Editing a minibinder against a CBS domain-containing protein

The binder covers a mostly helical surface on a CBS domain-containing protein from the TACK group of archaea. Leucines, a valine and small residues make up much of this patch, with charged side chains and short loops around them. The binder has 69 residues and meets the patch mainly through its second and third helices. All structures and outcomes here are computed, with effects on binding predicted by scoring modelled interfaces rather than measured.

Target sequence: MKVEDYMTTEVVIVDEEKSVADIAVIMGRERIGSVIVASGGKPKGIFTERDLLTTFLKEGKSLAVAVKEYASTPLIVAPAGISIYEAAYIMADKHIRRLPLVEEEELVGIITARDLVEAYAK

Starting binder: MERVERLFEVMRKMDPEYRRVFSVFFRFSDDEDFMAELVKAIMGQAGEEVTREEALELYLTLRKELKSQ

Co-folded model of the target and the binder:
């Protein structure tokens, strides 16, 4: 089973200067748990609902700050041609729940721990 | 209940950006676990420590109240 058969291809990419407030609105309206953070169109990191909750909401921090200072960097990626078993190994080894996938150095999707659970269940 | 009234009071006093973010997640999110964590965090900022179960109850009660309008 290949990750490309289970991954989400509609990946939301935001500029690194975008505020955390605006990103939170995007995540809520689009019902997505993460965004890829880019500089000059180049993916550099990831910002998640958990980052929003733990770093900002629980701490009462200003949401008017640029996301670049809080995104997880460097971005851990894998080739889109790998199996779901290889993806699961990478996610466990790196302690991440979301794995961006690339093809010829271009972001083509993201696979999540939830996607893996659904792939194994049916 | 009286805890929903407290949540309204906290929401009235919070930073407008936080109120905006809460409103968007409240309106569009279908992730009850995340919403419970969000309510717990907001109550905690106001000095109101609640359990995750209490925060979930608050969220569900608020959702029910606002849907009746």
């Amino acid at each position: 089973m290949k990750v490309e058969d289970y991954m989400t291809t509609e990946v939301v990419i935001v500029d690194e200067e975008k505020s955390v407030a605006d990103i939170a609105v995007i995540m809520g309206r689009e019902r997505i748990g993460s965004v890829i953070v880019a500089s000059g169109g180049k993916p550099k990191g990831i910002f998640t609902e958990r980052d929003l909750l733990t770093t900002f909401l629980k701490e009462g921090k200003s949401l008017a700050v640029a996301v670049k200072e809080y995104a997880s960097t460097p971005l851990i990626v894998a080739p889109a041609g790998i199996s779901i078993y290889e993806a699961a190994y990478i996610m466990a080894d790196k302690h991440i729940r979301r794995l961006p996938l690339v093809e010829e150095e271009e972001l083509v999707g993201i696979i999540t721990a939830r996607d893996l659970v659904e792939a194994y269940a049916k | 209940m009286e805890r929903v009234e407290r949540l309204f009071e906290v929401m009235r006093k919070m930073d407008p950006e936080y109120r905006r973010v809460f409103s968007v997640f409240f309106r569009f999110s279908d992730d009850e676990d995340f919403m419970a964590e969000l309510v717990k965090a907001i109550m905690g900022q106001a000095g109101e420590e609640v359990t995750r179960e209490e925060a979930l109850e608050l969220y569900l009660t608020l959702r029910k109240e606002l849907k009746s309008q």

Each step edits the running best and is compared with it. The first changes binder Phe34 to Leu in helix 3, where the ring rests against target Glu49. Predicted binding is greatly reduced, and the starting design stays. The variant cannot be placed reliably on the target, so its contacts are unknown. Leucine may be too small to replace the broad aromatic face.

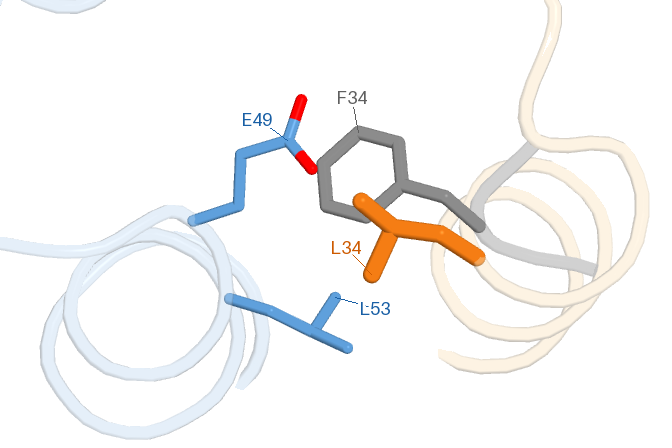
Phe34 to Leu, overlaid on the earlier pose near target Glu49 and Leu53, with the old side chain gray, the new one orange and target residues blue. Only one of the repeated predictions is pictured each time, with dashes for its possible hydrogen bonds; the description keeps to bonds found in a majority of the models.

Next is Phe25 to Tyr in helix 2, where the binder's ring touches target Ala24, Met27, Gly28 and Leu52. The variant is predicted to bind better and becomes the running best. Tyrosine keeps those contacts and also reaches target Glu49, forming a hydrogen bond with it. The likely benefit is a polar partner for the carboxylate at no cost in nonpolar packing.

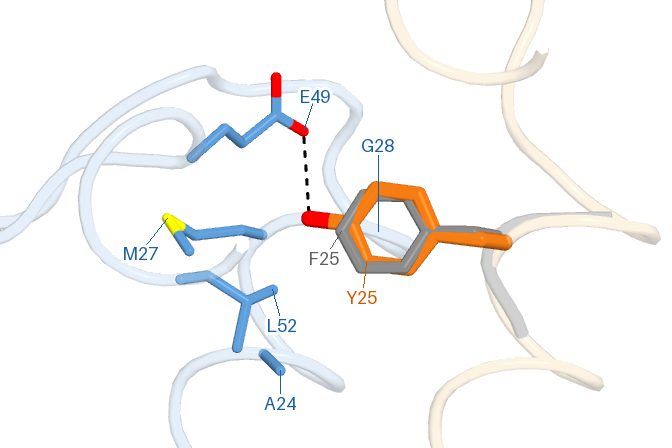
Phe25 to Tyr, with target Ala24, Met27, Gly28, Glu49 and Leu52.

Binder Phe22, in the same helix, lies against target Leu57, and the edit is Phe22 to Trp. Predicted binding is essentially unchanged, so Phe22 stays. The larger ring adds target Leu52, but contacts elsewhere both appear and disappear: binder Tyr34's position, still Phe at this point, gains target Leu53, while binder Arg20 loses target Val25. These shifts may cancel out.

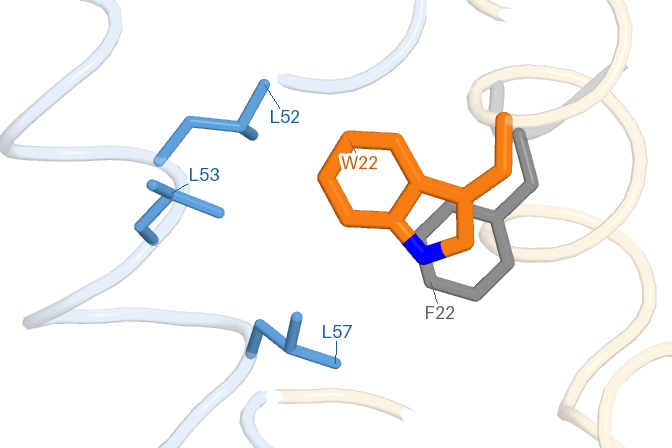
Phe22 to Trp, with target Leu52, Leu53 and Leu57.

The next step combines Phe28 to His, Phe34 to Tyr and Ala41 to Val. Binder Phe28, in helix 2, touches target Arg29 and makes a backbone hydrogen bond to Arg31. In helix 3, Phe34 meets target Glu49, and Ala41 meets target Leu57 and Lys58. The modelled interaction gets stronger, and all three edits are carried forward. His28 keeps the old contacts. Tyr34 stays against Glu49, adds a hydrogen bond to its backbone and touches target Leu53. Val41 only grazes the target, and binder Gln45 loses its hydrogen bond to the backbone of target Leu57. Tyr34 is a plausible source of the gain, but these edits are not tested separately.

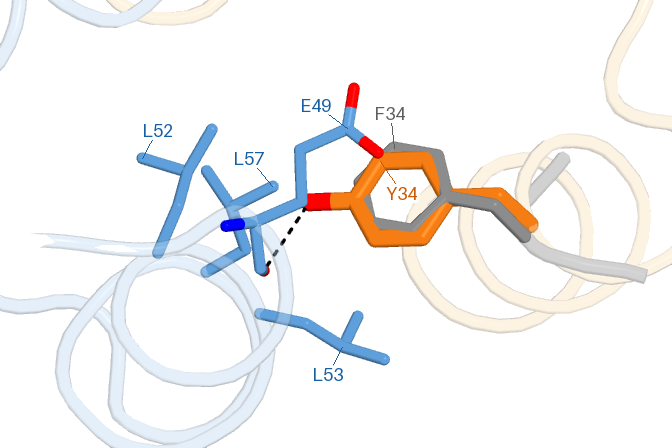
Phe34 to Tyr, with target Glu49, Leu52, Leu53 and Leu57.

Glu37 to Gly removes a helix 3 side chain that lies along target Leu53 and forms a salt bridge with target Lys58. Predicted affinity is lower, and Glu37 is retained. Glycine has no salt bridge and hardly reaches Leu53, although binder Val41 now contacts target Leu57 and Lys58. The lost charge pair and packing probably matter, as may glycine's poor tendency to form helices.

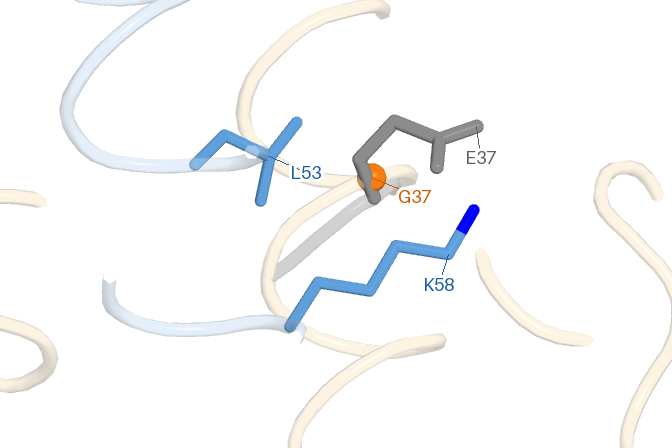
Glu37 to Gly, with target Leu53 and Lys58.

Its neighbour on the binder only brushes target Leu53 and Leu57, and is changed next, Leu38 to Met. The two designs are about level by the score, so Leu38 remains. Methionine settles against target Leu57, and binder Val41 gains Leu57 and Lys58. These added contacts bring no clear predicted benefit.

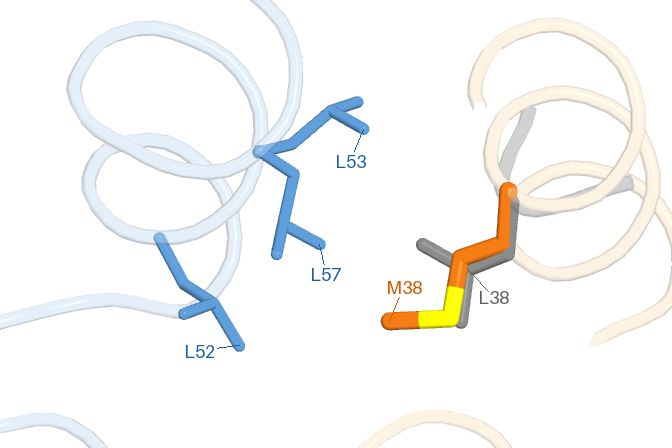
Leu38 to Met, with target Leu52, Leu53 and Leu57.

Back in helix 2, Val24 to Asp replaces a binder side chain nestled against target Val25, Gly28 and Arg29. This variant is predicted to bind far worse and is dropped. Aspartate forms a salt bridge with Arg29 but gives up the valine's packing, and binder Arg20 also loses target Val25. An exposed charge pair is probably poor compensation for putting a carboxylate, which is costly to strip of water, beside a nonpolar surface.

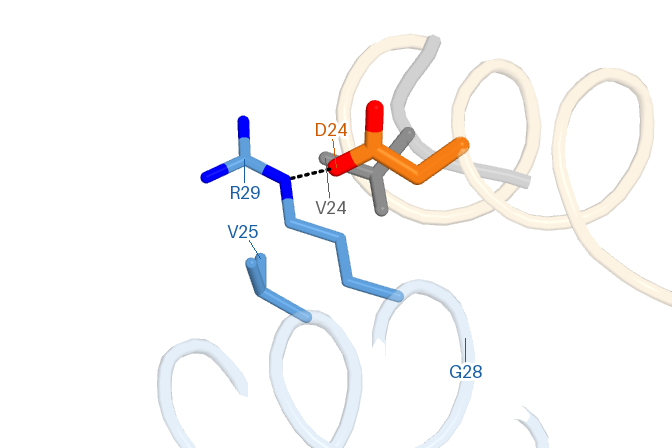
Val24 to Asp, with target Val25, Gly28 and Arg29.

Glu17 to Asp shortens a helix 2 residue that touches target Ala21 and Leu63. Predicted affinity holds roughly steady, and the running best stands. Aspartate reaches the same partners with the same charge, suggesting that the extra length of glutamate contributes little.

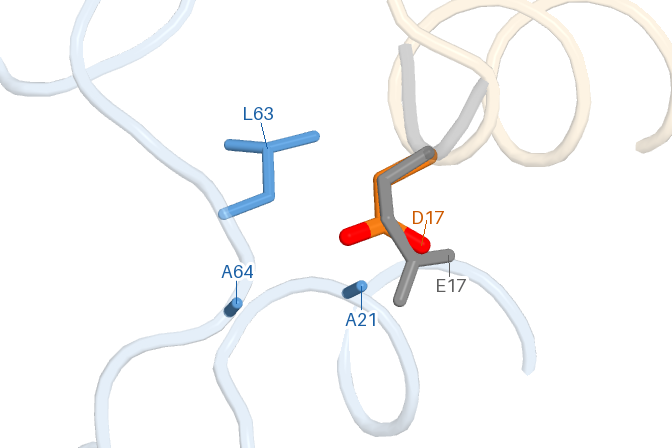
Glu17 to Asp, with target Ala21, Leu63 and Ala64.

The following edit is Tyr18 to Val. This helix 2 tyrosine lies against target Leu57, Gly60, Lys61 and Leu63, and hydrogen bonds to the backbone of Phe56 and Lys61. The modelled interaction gets weaker, so Tyr18 stays. Valine keeps only the leucine contacts, and binder Val21, Phe22 and Tyr25 lose target Leu63, Leu57 and Leu52, respectively, despite some gains in helix 3. A short, branched side chain probably underfills the space beside the target loop.

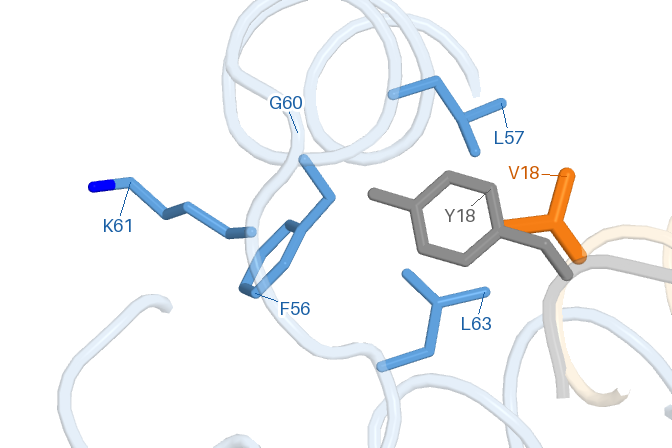
Tyr18 to Val, with target Phe56, Leu57, Gly60, Lys61 and Leu63.

Glu17 to Leu, Arg20 to Trp and Val24 to Tyr then go in together along helix 2. Binder Glu17 touches target Ala21 and Leu63. Arg20 forms a salt bridge with target Asp22 and touches Val25, while binder Val24 meets target Val25, Gly28 and Arg29. The result is far inferior by the score, and none of the edits is kept. No trustworthy bound arrangement emerges. Crowding by the large rings and loss of the salt bridge are possible causes, but no single edit can be blamed.

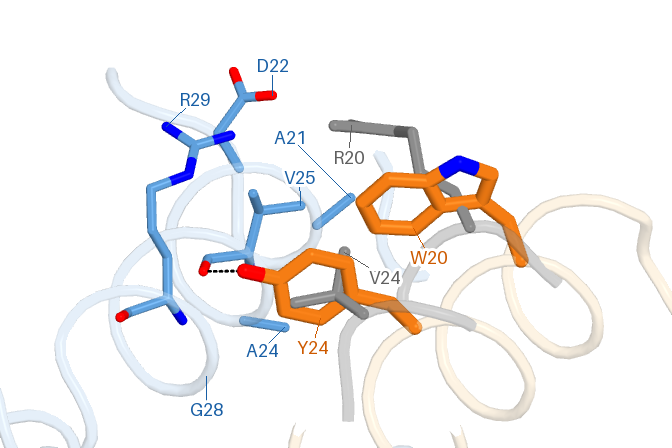
Val24 to Tyr and Arg20 to Trp, with target Ala21, Asp22, Ala24, Val25, Gly28 and Arg29.

Ser68 to Ala changes a residue near the end of binder helix 4 that has no lasting contact with the target. There is no appreciable change in predicted binding, and Ser68 stays. Alanine is also clear of the interface, which fits the result.

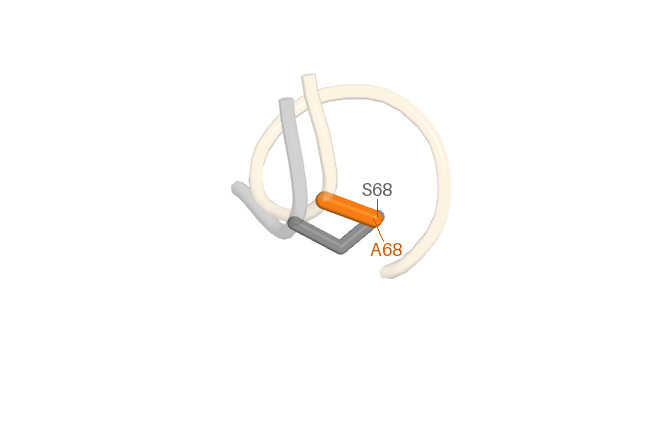
Ser68 to Ala, with no target residue close enough to draw.

Also in helix 4 is Leu62 to Val, at another binder position without a stable target contact. Predicted binding is improved, and Val62 joins the running best. Valine makes no persistent contact either, so the interface contacts do not explain the gain. An indirect effect on the packing of the binder's own helices is possible.

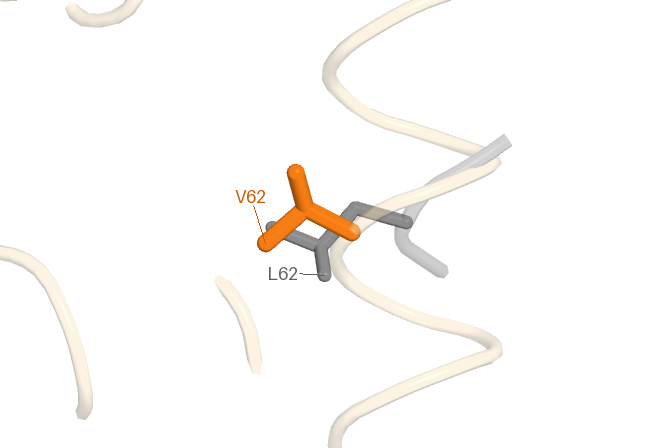
Leu62 to Val, with no target residue close enough to draw.

Gln45 to Tyr alters a helix 3 residue that, in the running best, no longer holds on to the target. The modelled interaction is about as strong as before, and the edit is set aside. Tyr45 makes a hydrogen bond to the backbone of target Leu57, and binder Val41 gains target Lys58. A bond at this edge of the interface may be worth little more than one to water.

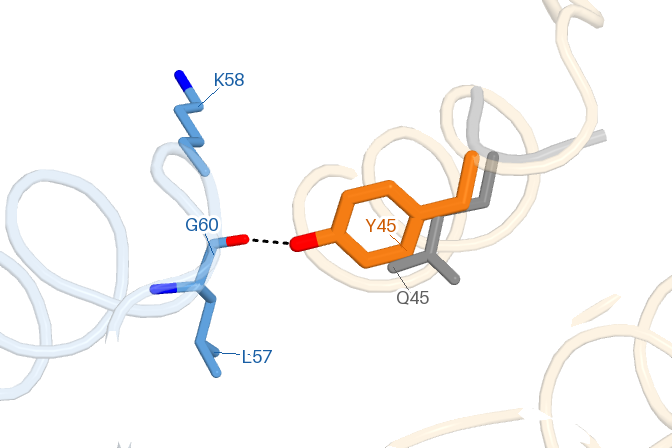
Gln45 to Tyr, with target Leu57, Lys58 and Gly60.

Glu17 to Asp returns, now on the binder carrying Val62, where the glutamate still touches target Ala21 and Leu63. Predicted binding is again unchanged, and Glu17 remains. Aspartate keeps both contacts, so either acid appears to serve.

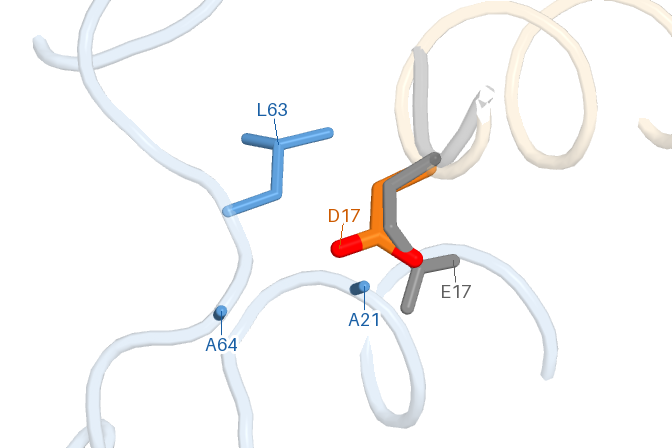
Glu17 to Asp in the Val62 binder, with target Ala21, Leu63 and Ala64.

The next step joins Glu17 to Asp with Phe26 to Ile and Glu37 to Gly. Binder Glu17 meets target Ala21 and Leu63, Phe26 in helix 2 has no regular target partner, and Glu37 touches target Leu53 and pairs with Lys58. The combination is predicted to bind worse and is discarded. Asp17 keeps its contacts and Ile26 gains none. Gly37 again loses the salt bridge and most of its hold on Leu53, even as binder Val41 gains contacts nearby. The earlier single edits point to Gly37 as the likely cause, though Ile26 is untested alone.

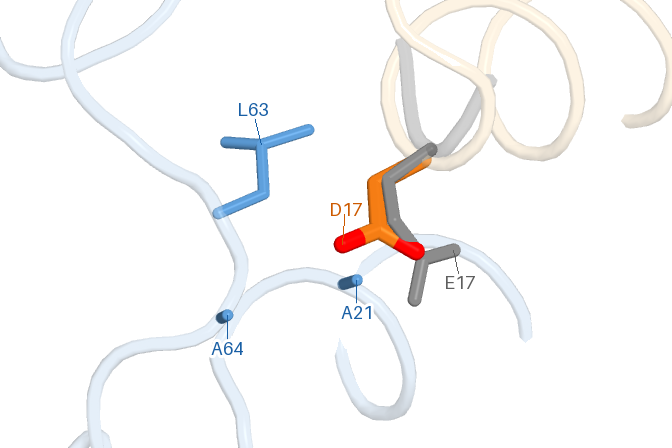
Glu17 to Asp, one of this step's edits, with target Ala21, Leu63 and Ala64.

Val24 to Thr revisits the binder position against target Val25, Gly28 and Arg29. Predicted affinity is much the same, so Val24 stays. Threonine preserves all these contacts. It is uncharged and shaped like valine, which probably explains why it is tolerated where aspartate is not.

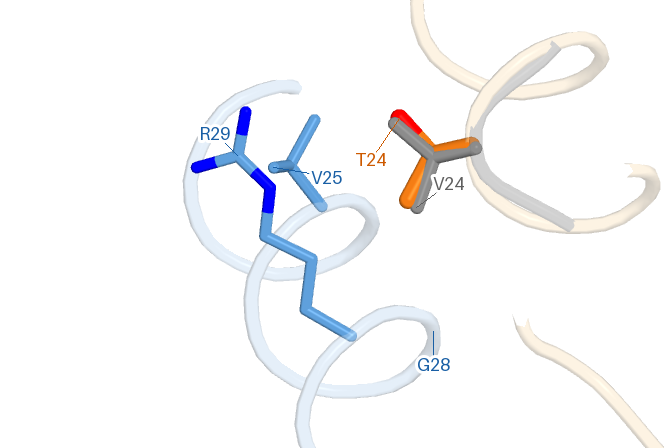
Val24 to Thr, with target Val25, Gly28 and Arg29.

Tyr18 to Met replaces the binder ring that spans target Leu57, Gly60, Lys61 and Leu63 and bonds to the backbone of Phe56 and Lys61. The variant is comparable by the score, and Tyr18 is kept. Methionine makes neither hydrogen bond but touches Leu57, Leu63 and, unlike valine, Gly60. This suggests that reaching into the space matters more than the hydrogen bonds do.

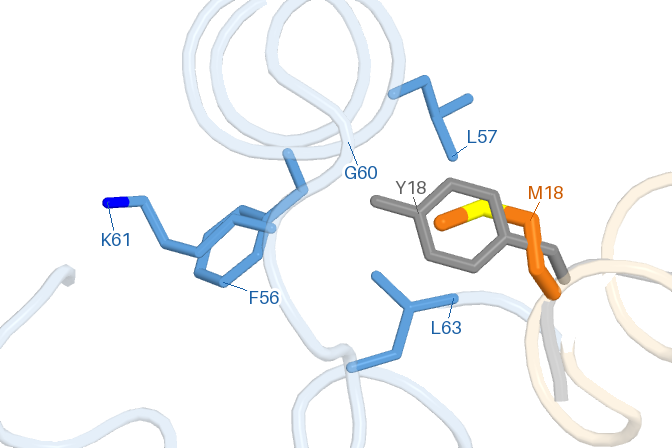
Tyr18 to Met, with target Phe56, Leu57, Gly60, Lys61 and Leu63.

The best design overall carries Phe25 to Tyr, Phe28 to His, Phe34 to Tyr, Ala41 to Val and Leu62 to Val. It is predicted to bind far better than the starting design, and its interface is modelled with confidence.

Final binder: MERVERLFEVMRKMDPEYRRVFSVYFRHSDDEDYMAELVKVIMGQAGEEVTREEALELYLTVRKELKSQ

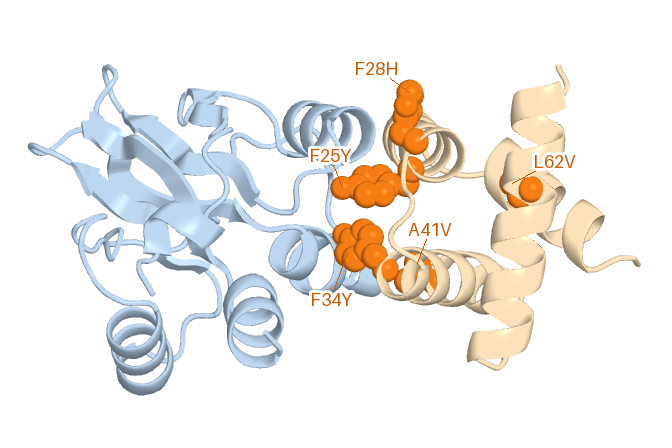
The final complex, with the target pale blue, the binder pale orange and side chains that differ from the start as orange spheres.

On this target, the predictions favor aromatic side chains at binder positions 25 and 34. Tyrosine suits both, covering target Leu52 and Leu53 and hydrogen bonding to the side chain and backbone of Glu49, respectively. Position 18 needs a side chain long enough to fill the space by target Leu57, Gly60 and Leu63, such as tyrosine or methionine. Position 24 suits a compact, uncharged residue, valine or threonine, against target Val25 and Gly28. Glutamate is favored at 37, where it lies along target Leu53 and pairs with Lys58. Binder Arg20, Val21, Phe22 and His28 complete the modelled interface, though their individual worth is less certain.

The predictions argue against leucine at binder position 34, valine at 18, aspartate at 24, glycine at 37, and loading 17, 20 and 24 with bulky hydrophobic residues all at once. Extra contacts at 22, 38 and 45 bring no clear predicted gain, whereas valine at 62 is favored without any steady contact with the target.